How does a small protein grip a surface where charged and oily groups sit side by side? This site on the FAD assembly factor SdhE, from Pseudomonadota, mixed prolines and leucines with acidic residues and arginines. A binder had to cover nonpolar atoms without leaving the nearby charges stripped of water and unpaired.

Target sequence: MRWRCRRGMRELDVLLERFARERLDTASTAERRAFERLLELPDPLLVEYLLRGGTPPDPELAQLITLILTPARRA

Starting minibinder, 88 residues long: MSKKEIRKLLLLYFDLIVEYYYEKKGKSLKEYYKNREKYVDKFLKFLFKSMKTEEEFYNYLKKNYGEVFDDRDIKHFAKAVKALRKMQ

A model of the two together, with the target as the first chain:
Amino acid sequence: MRWRCRRGMRELDVLLERFARERLDTASTAERRAFERLLELPDPLLVEYLLRGGTPPDPELAQLITLILTPARRA
Amino acid sequence: MSKKEIRKLLLLYFDLIVEYYYEKKGKSLKEYYKNREKYVDKFLKFLFKSMKTEEEFYNYLKKNYGEVFDDRDIKHFAKAVKALRKMQ
Repeated sequence: MRWRCRRGMRELDVLLERFARERLDTASTAERRAFERLLELPDPLLVEYLLRGGTPPDPELAQLITLILTPARRA
Repeated sequence: MSKKEIRKLLLLYFDLIVEYYYEKKGKSLKEYYKNREKYVDKFLKFLFKSMKTEEEFYNYLKKNYGEVFDDRDIKHFAKAVKALRKMQ
């Protein structure tokens, strides 16, 4: 059995899909590029940064992760 | 990616290998996590001694851990191993 079933991929998809829906259309060019770079990361790092509190050393990615984790409005 | 970030990725991939096989055997992971850096270093030393190219790393990882990882993961894993080798 592949490890993907155990790494919280559903939660990851929800966070990424929400960011794309809520913020991507009005995102700056820098934010769009950072999002594309984020999506190219290996899945274990995505899990680490989005679900387990890790912070990437790249400040643009770190700031983007903060935006992804913060809903556009308090729901 | 920085050398630190590549090494973190390799630690995470190796964790997944060990967790997969230990969980199949019902084995405790306590000793592994206590010593994981040493186990990862030993694994990387073997890979670097035995292979040089990304393709060789991919083929080895797919053959031995294809049950754990899909092709996307194996490609990222092999790329990370090659990248770290270049930085040594």

A script chose the substitutions, making each candidate from the best design so far, called the baseline. All structures and binding effects here were computed, and none was measured.

The first candidate changed V to I at position 68 and D to S at position 70. It scored above the start and became the baseline. The start had no reliable placement on the target, but now binder I68, in helix 3, grazed target R6, while S70, in a loop, had no lasting partner. Either the larger hydrophobic group or the lost negative charge could have helped.

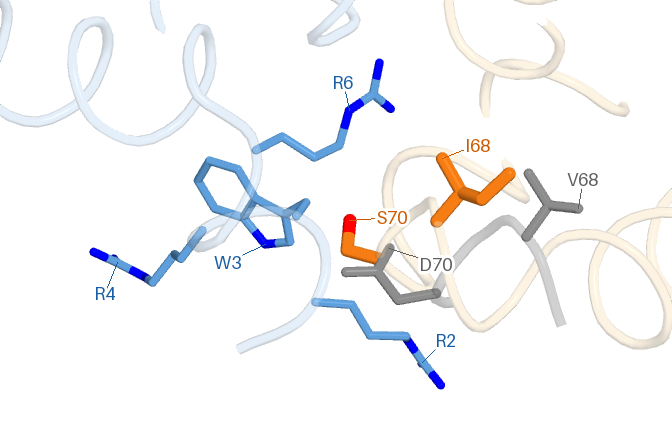
V to I at position 68 and D to S at position 70, with old side chains gray, new ones orange, and target R2, W3, R4 and R6 blue. Here and below, any dashes link polar atoms that lie close in one sampled model; some don't hold up in repeat predictions, and the text doesn't count them.

Y to F at position 13, with E to D at position 67, was predicted to diminish binding and was set aside. In helix 1, binder Y13 had rested against target P42 and P44, whereas F13 kept only P44, and the binder shifted. The tyrosine hydroxyl may have helped seat the ring, although position 67, without a steady contact in either form, could also have contributed.

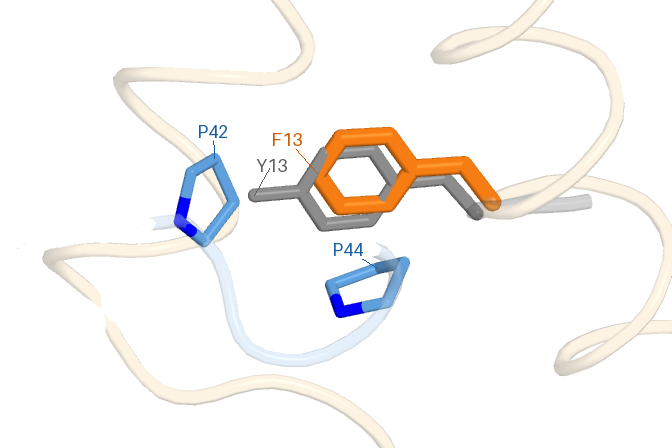
Y to F at position 13, beside target P42 and P44.

Pairing E to M at position 5 with I to Y at position 68 was expected to reduce affinity sharply. Binder E5 had only brushed target P57, as I68 had target R6, yet no convincing complex remained. Such light contacts did not explain the loss.

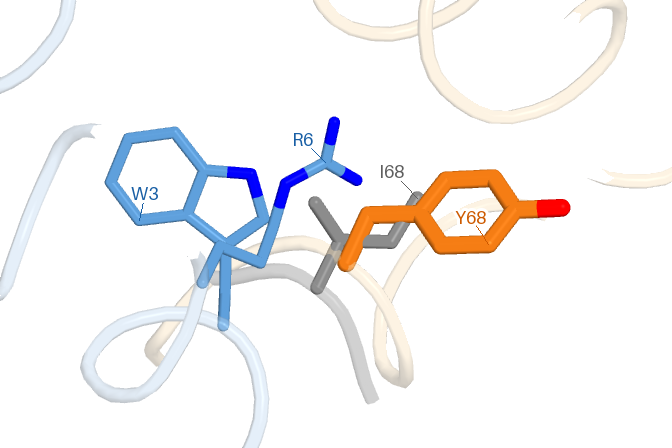
I to Y at position 68, near target W3 and R6.

Next came Y to I at position 13 and D to N at position 73, which scored far below the baseline. Binder D73, in helix 4, had packed against target D43 and hydrogen-bonded to its backbone, despite their like charges. The candidate had no dependable docking, perhaps because branched isoleucine could not replace a flat ring against the target's prolines.

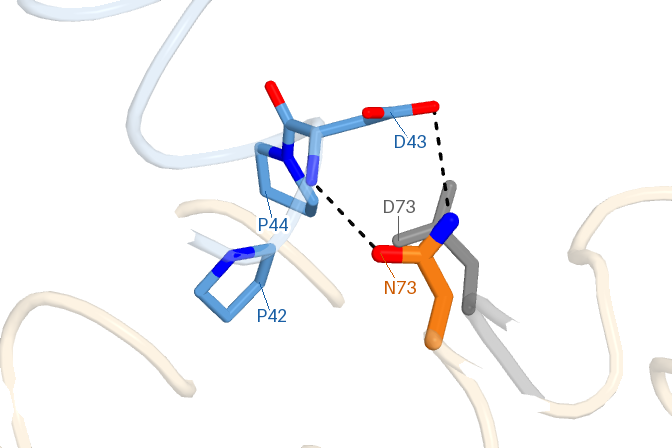
D to N at position 73, with target P42, D43 and P44.

G to W at position 66, plus I to E at position 68, was predicted to diminish binding greatly. Binder G66 had made no steady contact and I68 only a faint one, but the placement became uncertain. Adding bulk and charge together may have disturbed helix 3.

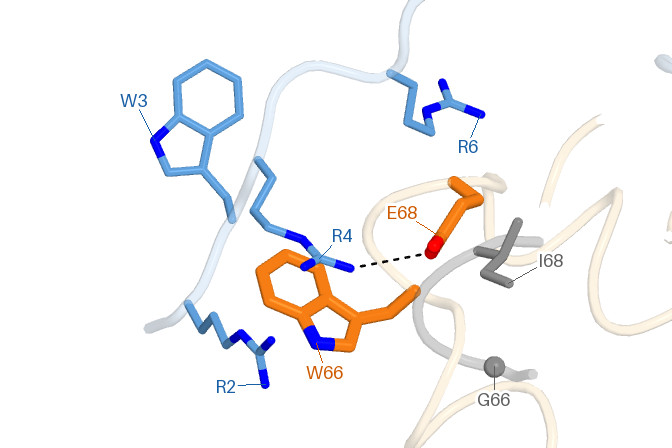
G to W at position 66 and I to E at position 68, near target R2, W3, R4 and R6.

With E to Q at position 67 and R to N at position 72, the design scored far below the baseline. Binder R72, in helix 4, had hydrogen-bonded to the backbone of target L39, E40 and L41 and formed a salt bridge with D43. Asparagine lacked that reach and charge, a plausible reason why no clear binding mode survived.

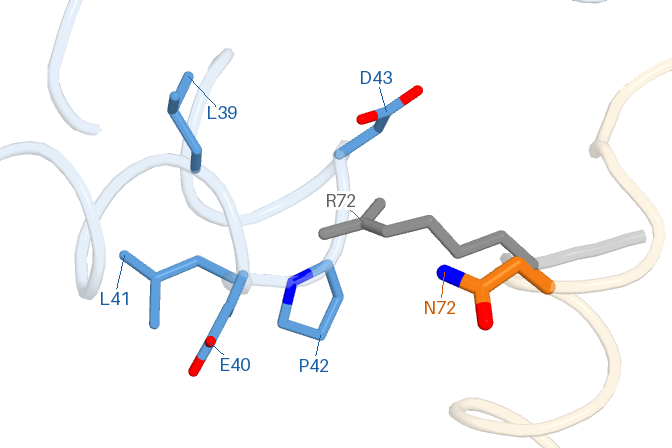
R to N at position 72, beside target L39 through D43.

Changing K to V at position 8 and E to D at position 67 was expected to reduce affinity steeply. Binder K8 had just skimmed target E48, and E67 had no regular partner, so the contacts said little about why the docking became unreliable.

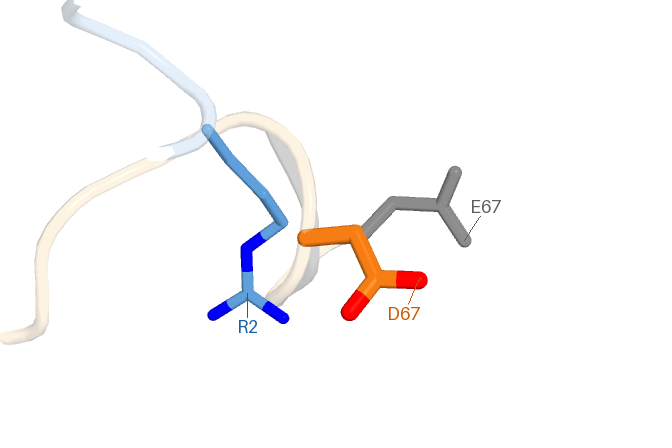
E to D at position 67, overlaid on the baseline pose near target R2.

The candidate with Y to L at position 13 and S to M at position 70 scored far below the baseline, with no trustworthy placement. Binder S70 had held no steady contact, so suspicion fell on losing the Y13 ring, as aromatic faces tend to pack well on prolines like the target's.

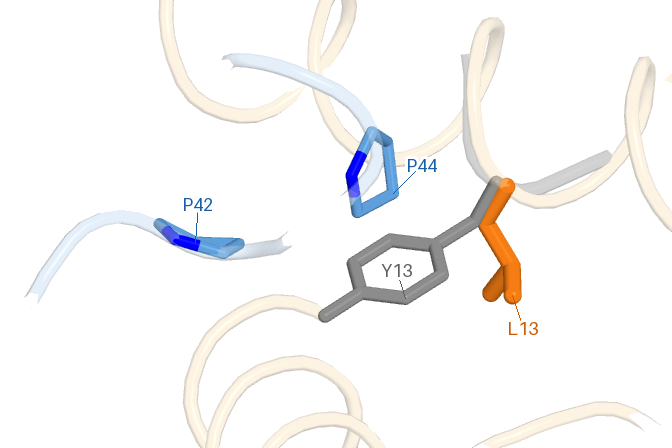
Y to L at position 13, overlaid on the baseline pose beside target P42 and P44.

E to M at position 19, combined with I to V at position 68, was predicted to diminish binding severely. Binder E19, in helix 1, had formed a salt bridge with target R52, which neutral methionine could not supply. Position 68 also reverted to its starting residue, so either substitution might have left the complex ill-defined.

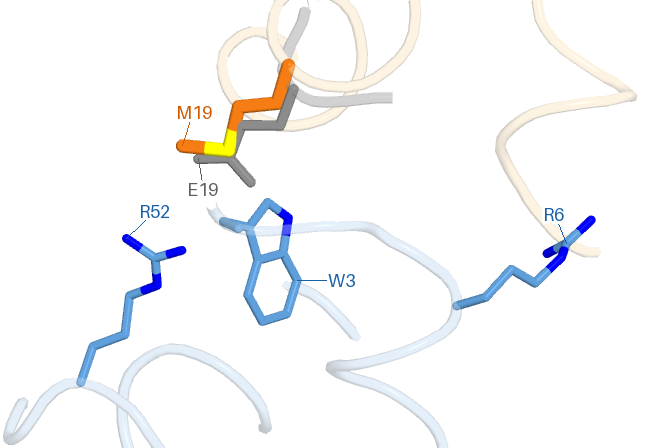
E to M at position 19, with target W3, R6 and R52.

Substituting E to Q at position 23 and D to Y at position 73 was expected to reduce affinity greatly. No credible arrangement emerged. Binder E23 had lacked a stable partner, while D73 had sat against target D43, where tyrosine may have been too large.

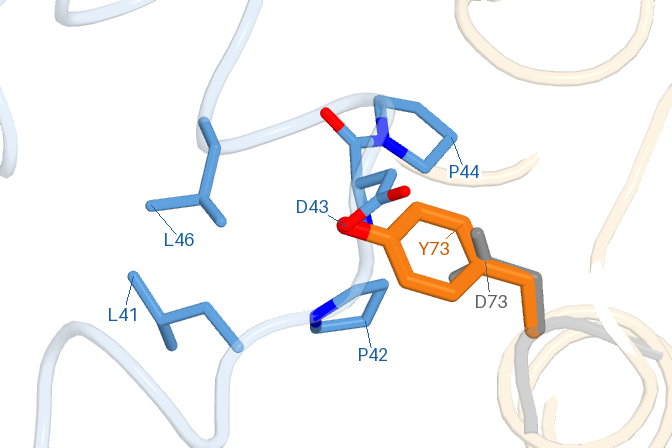
D to Y at position 73, overlaid on the baseline pose near target L41 through P44 and L46.

L to Y at position 16 and D to H at position 73 together scored far below the baseline. Binder L16 had leaned on target P44, next to where D73 met target D43. Rings at both positions may have crowded this stretch, leaving the binder without a definite seat.

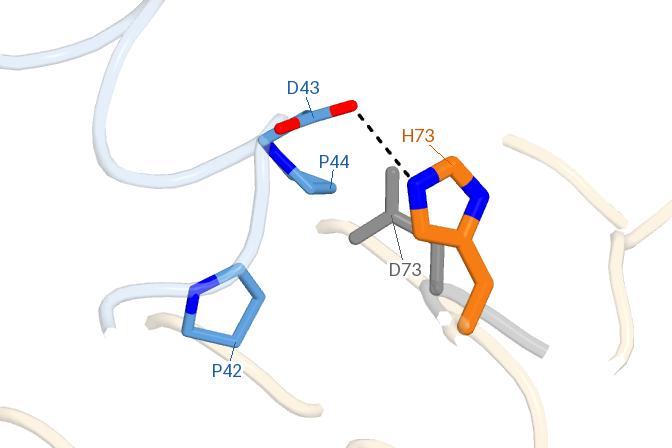
D to H at position 73, beside target P42, D43 and P44.

S to N at position 50, with D to N at position 73, was predicted to boost binding, and both entered the baseline. Position 50, in helix 2, made no steady contact either way. Binder N73 kept the hydrogen bond to the target D43 backbone and added packing against P42, and its neutral amide probably relieved repulsion. Binder L16 gained target V47, while binder L9 and Y13 lost target P42, and binder L12 lost target P44. N73 had fared badly alongside I13, which now pointed toward that isoleucine as the cause.

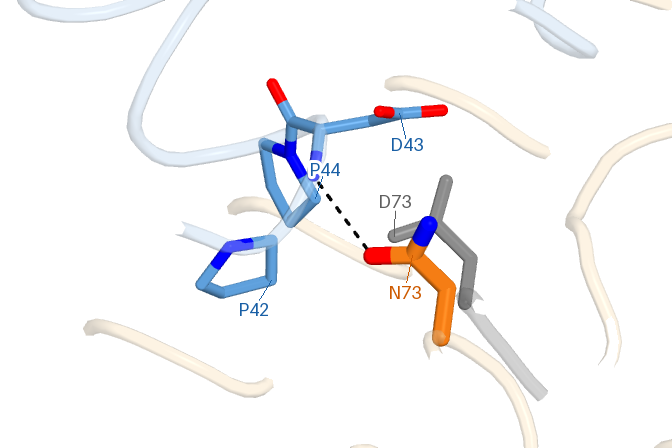
D to N at position 73, with target P42, D43 and P44.

F to D at position 69 and R to W at position 72 were expected to reduce affinity drastically. Binder F69, in a loop, had lightly touched target R4, and R72 had hydrogen-bonded to the backbone of target E40 and L41. The docking became doubtful, possibly because tryptophan could not mimic arginine's fan of hydrogen-bond donors.

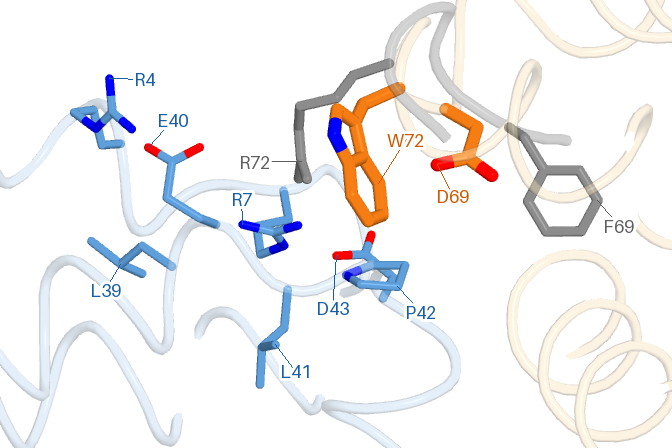
F to D at position 69 and R to W at position 72, near target R4, R7 and L39 through D43.

A candidate carrying E to D at position 23 and H to M at position 76 scored about level with the baseline and was not kept. As the binder shifted, its position 23 traded a salt bridge with target R7 for packing against W3 and R4. Binder M76, in helix 4, lay on target P42 as histidine had. Helix 1 regained its lost proline contacts, but binder L16 left target V47 and binder N73 left target P42, so gains and losses may have cancelled.

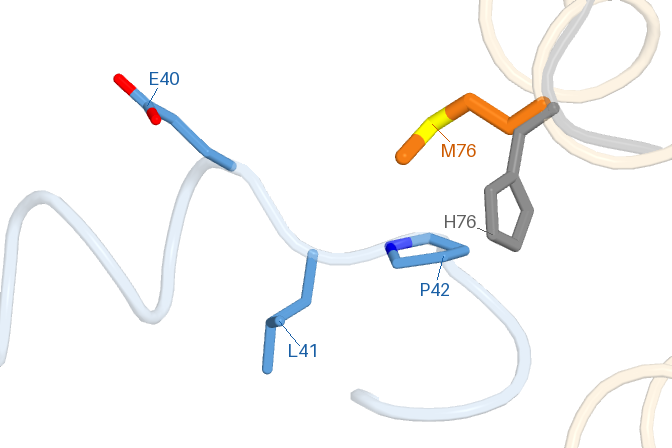
H to M at position 76, beside target E40, L41 and P42.

L to V at position 16, plus N to W at position 73, was predicted to diminish binding heavily. Binder L16 had covered target D43, P44 and V47, and binder N73 had fitted against target P42 and D43. Valine may have been too short, or tryptophan too bulky, to preserve a well-defined complex.

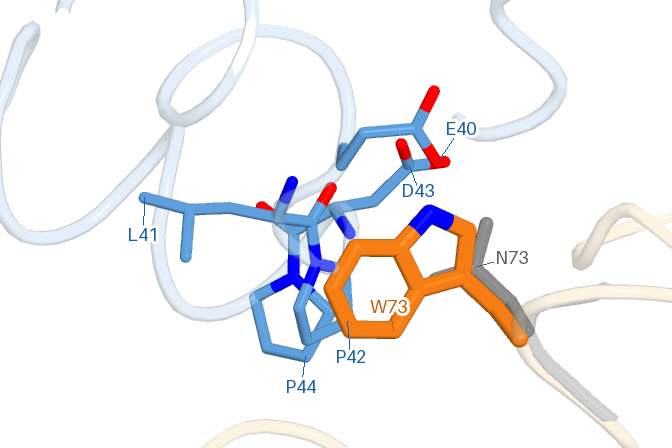
N to W at position 73, overlaid on the baseline pose near target E40 through P44.

With L to F at position 16 and L to E at position 29, the candidate scored far below the baseline. Binder F16 kept target P44 and V47 but lost D43, and position 29 had no steady partner before or after. Binder N73 lost target P42, although Y13, R72 and H76 on the binder gained contacts. These mixed changes did not account for so large a drop.

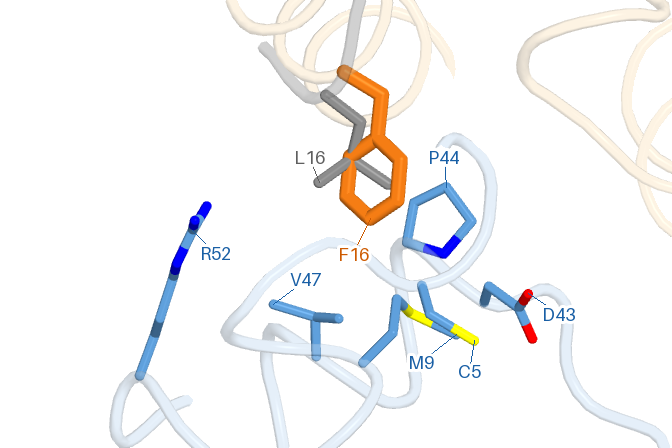
L to F at position 16, with target residues including D43, P44 and V47.

K to Y at position 8, with H to M at position 76, was expected to enhance affinity, and both were kept. Where lysine had only grazed target E48, binder Y8 hydrogen-bonded to it, while binder M76 stayed on target P42. The binder shifted, bringing its L9 onto target P42 and its L12 onto target P44 and L45, as its L16 left V47 and its N73 left P42. Since M76 had appeared in a level result, tyrosine seemed the likelier contributor, though neither was tested alone.

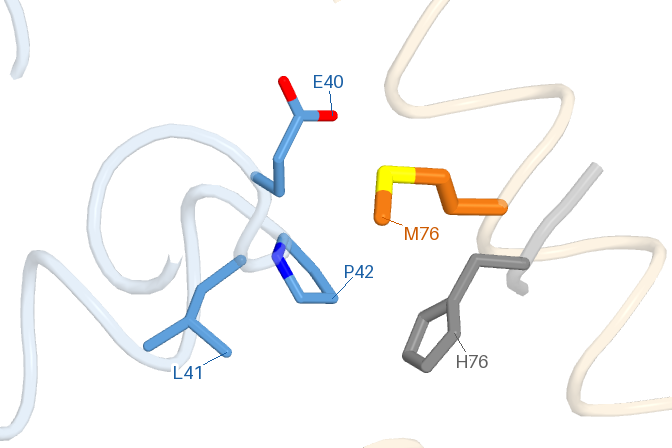
H to M at position 76, near target E40, L41 and P42.

That candidate was the best overall and scored far above the start, with moderate confidence in its predicted interface.

Final sequence: MSKKEIRYLLLLYFDLIVEYYYEKKGKSLKEYYKNREKYVDKFLKFLFKNMKTEEEFYNYLKKNYGEIFSDRNIKMFAKAVKALRKMQ

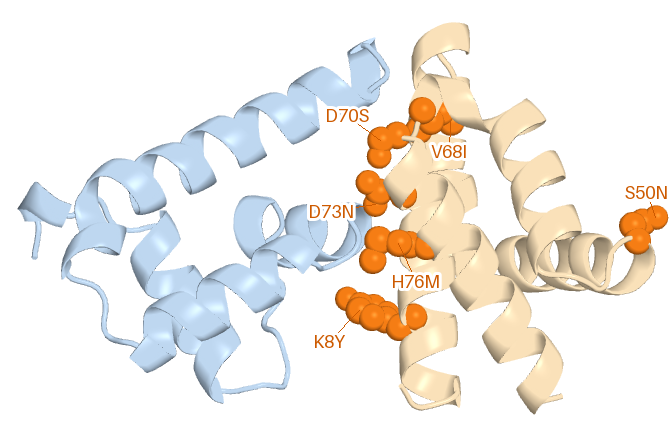
The final complex, with the target pale blue, the binder pale orange and side chains that differ from the start as orange spheres.

The predictions favored a binder that covered target P42, P44 and L45 with hydrophobic side chains: leucines at positions 9, 12 and 16, tyrosine at 13, and methionine at 76, where histidine also packed. Around that patch, they favored well-matched polar groups. Binder R72 reached the backbone of target L39 through L41, a small neutral amide at 73 met target D43, binder Y8 hydrogen-bonded to target E48, and binder E19 paired with target R52. In helix 3, I68 rested on target C5 and the G66 backbone bonded to target R2, although binder K62 remained close to that same positive charge.

Because substitutions came in pairs, the warnings were tentative. The predictions disfavored candidates with rings at position 73, replacements for Y13, L16, E19 or R72, or tyrosine, glutamate or valine at position 68.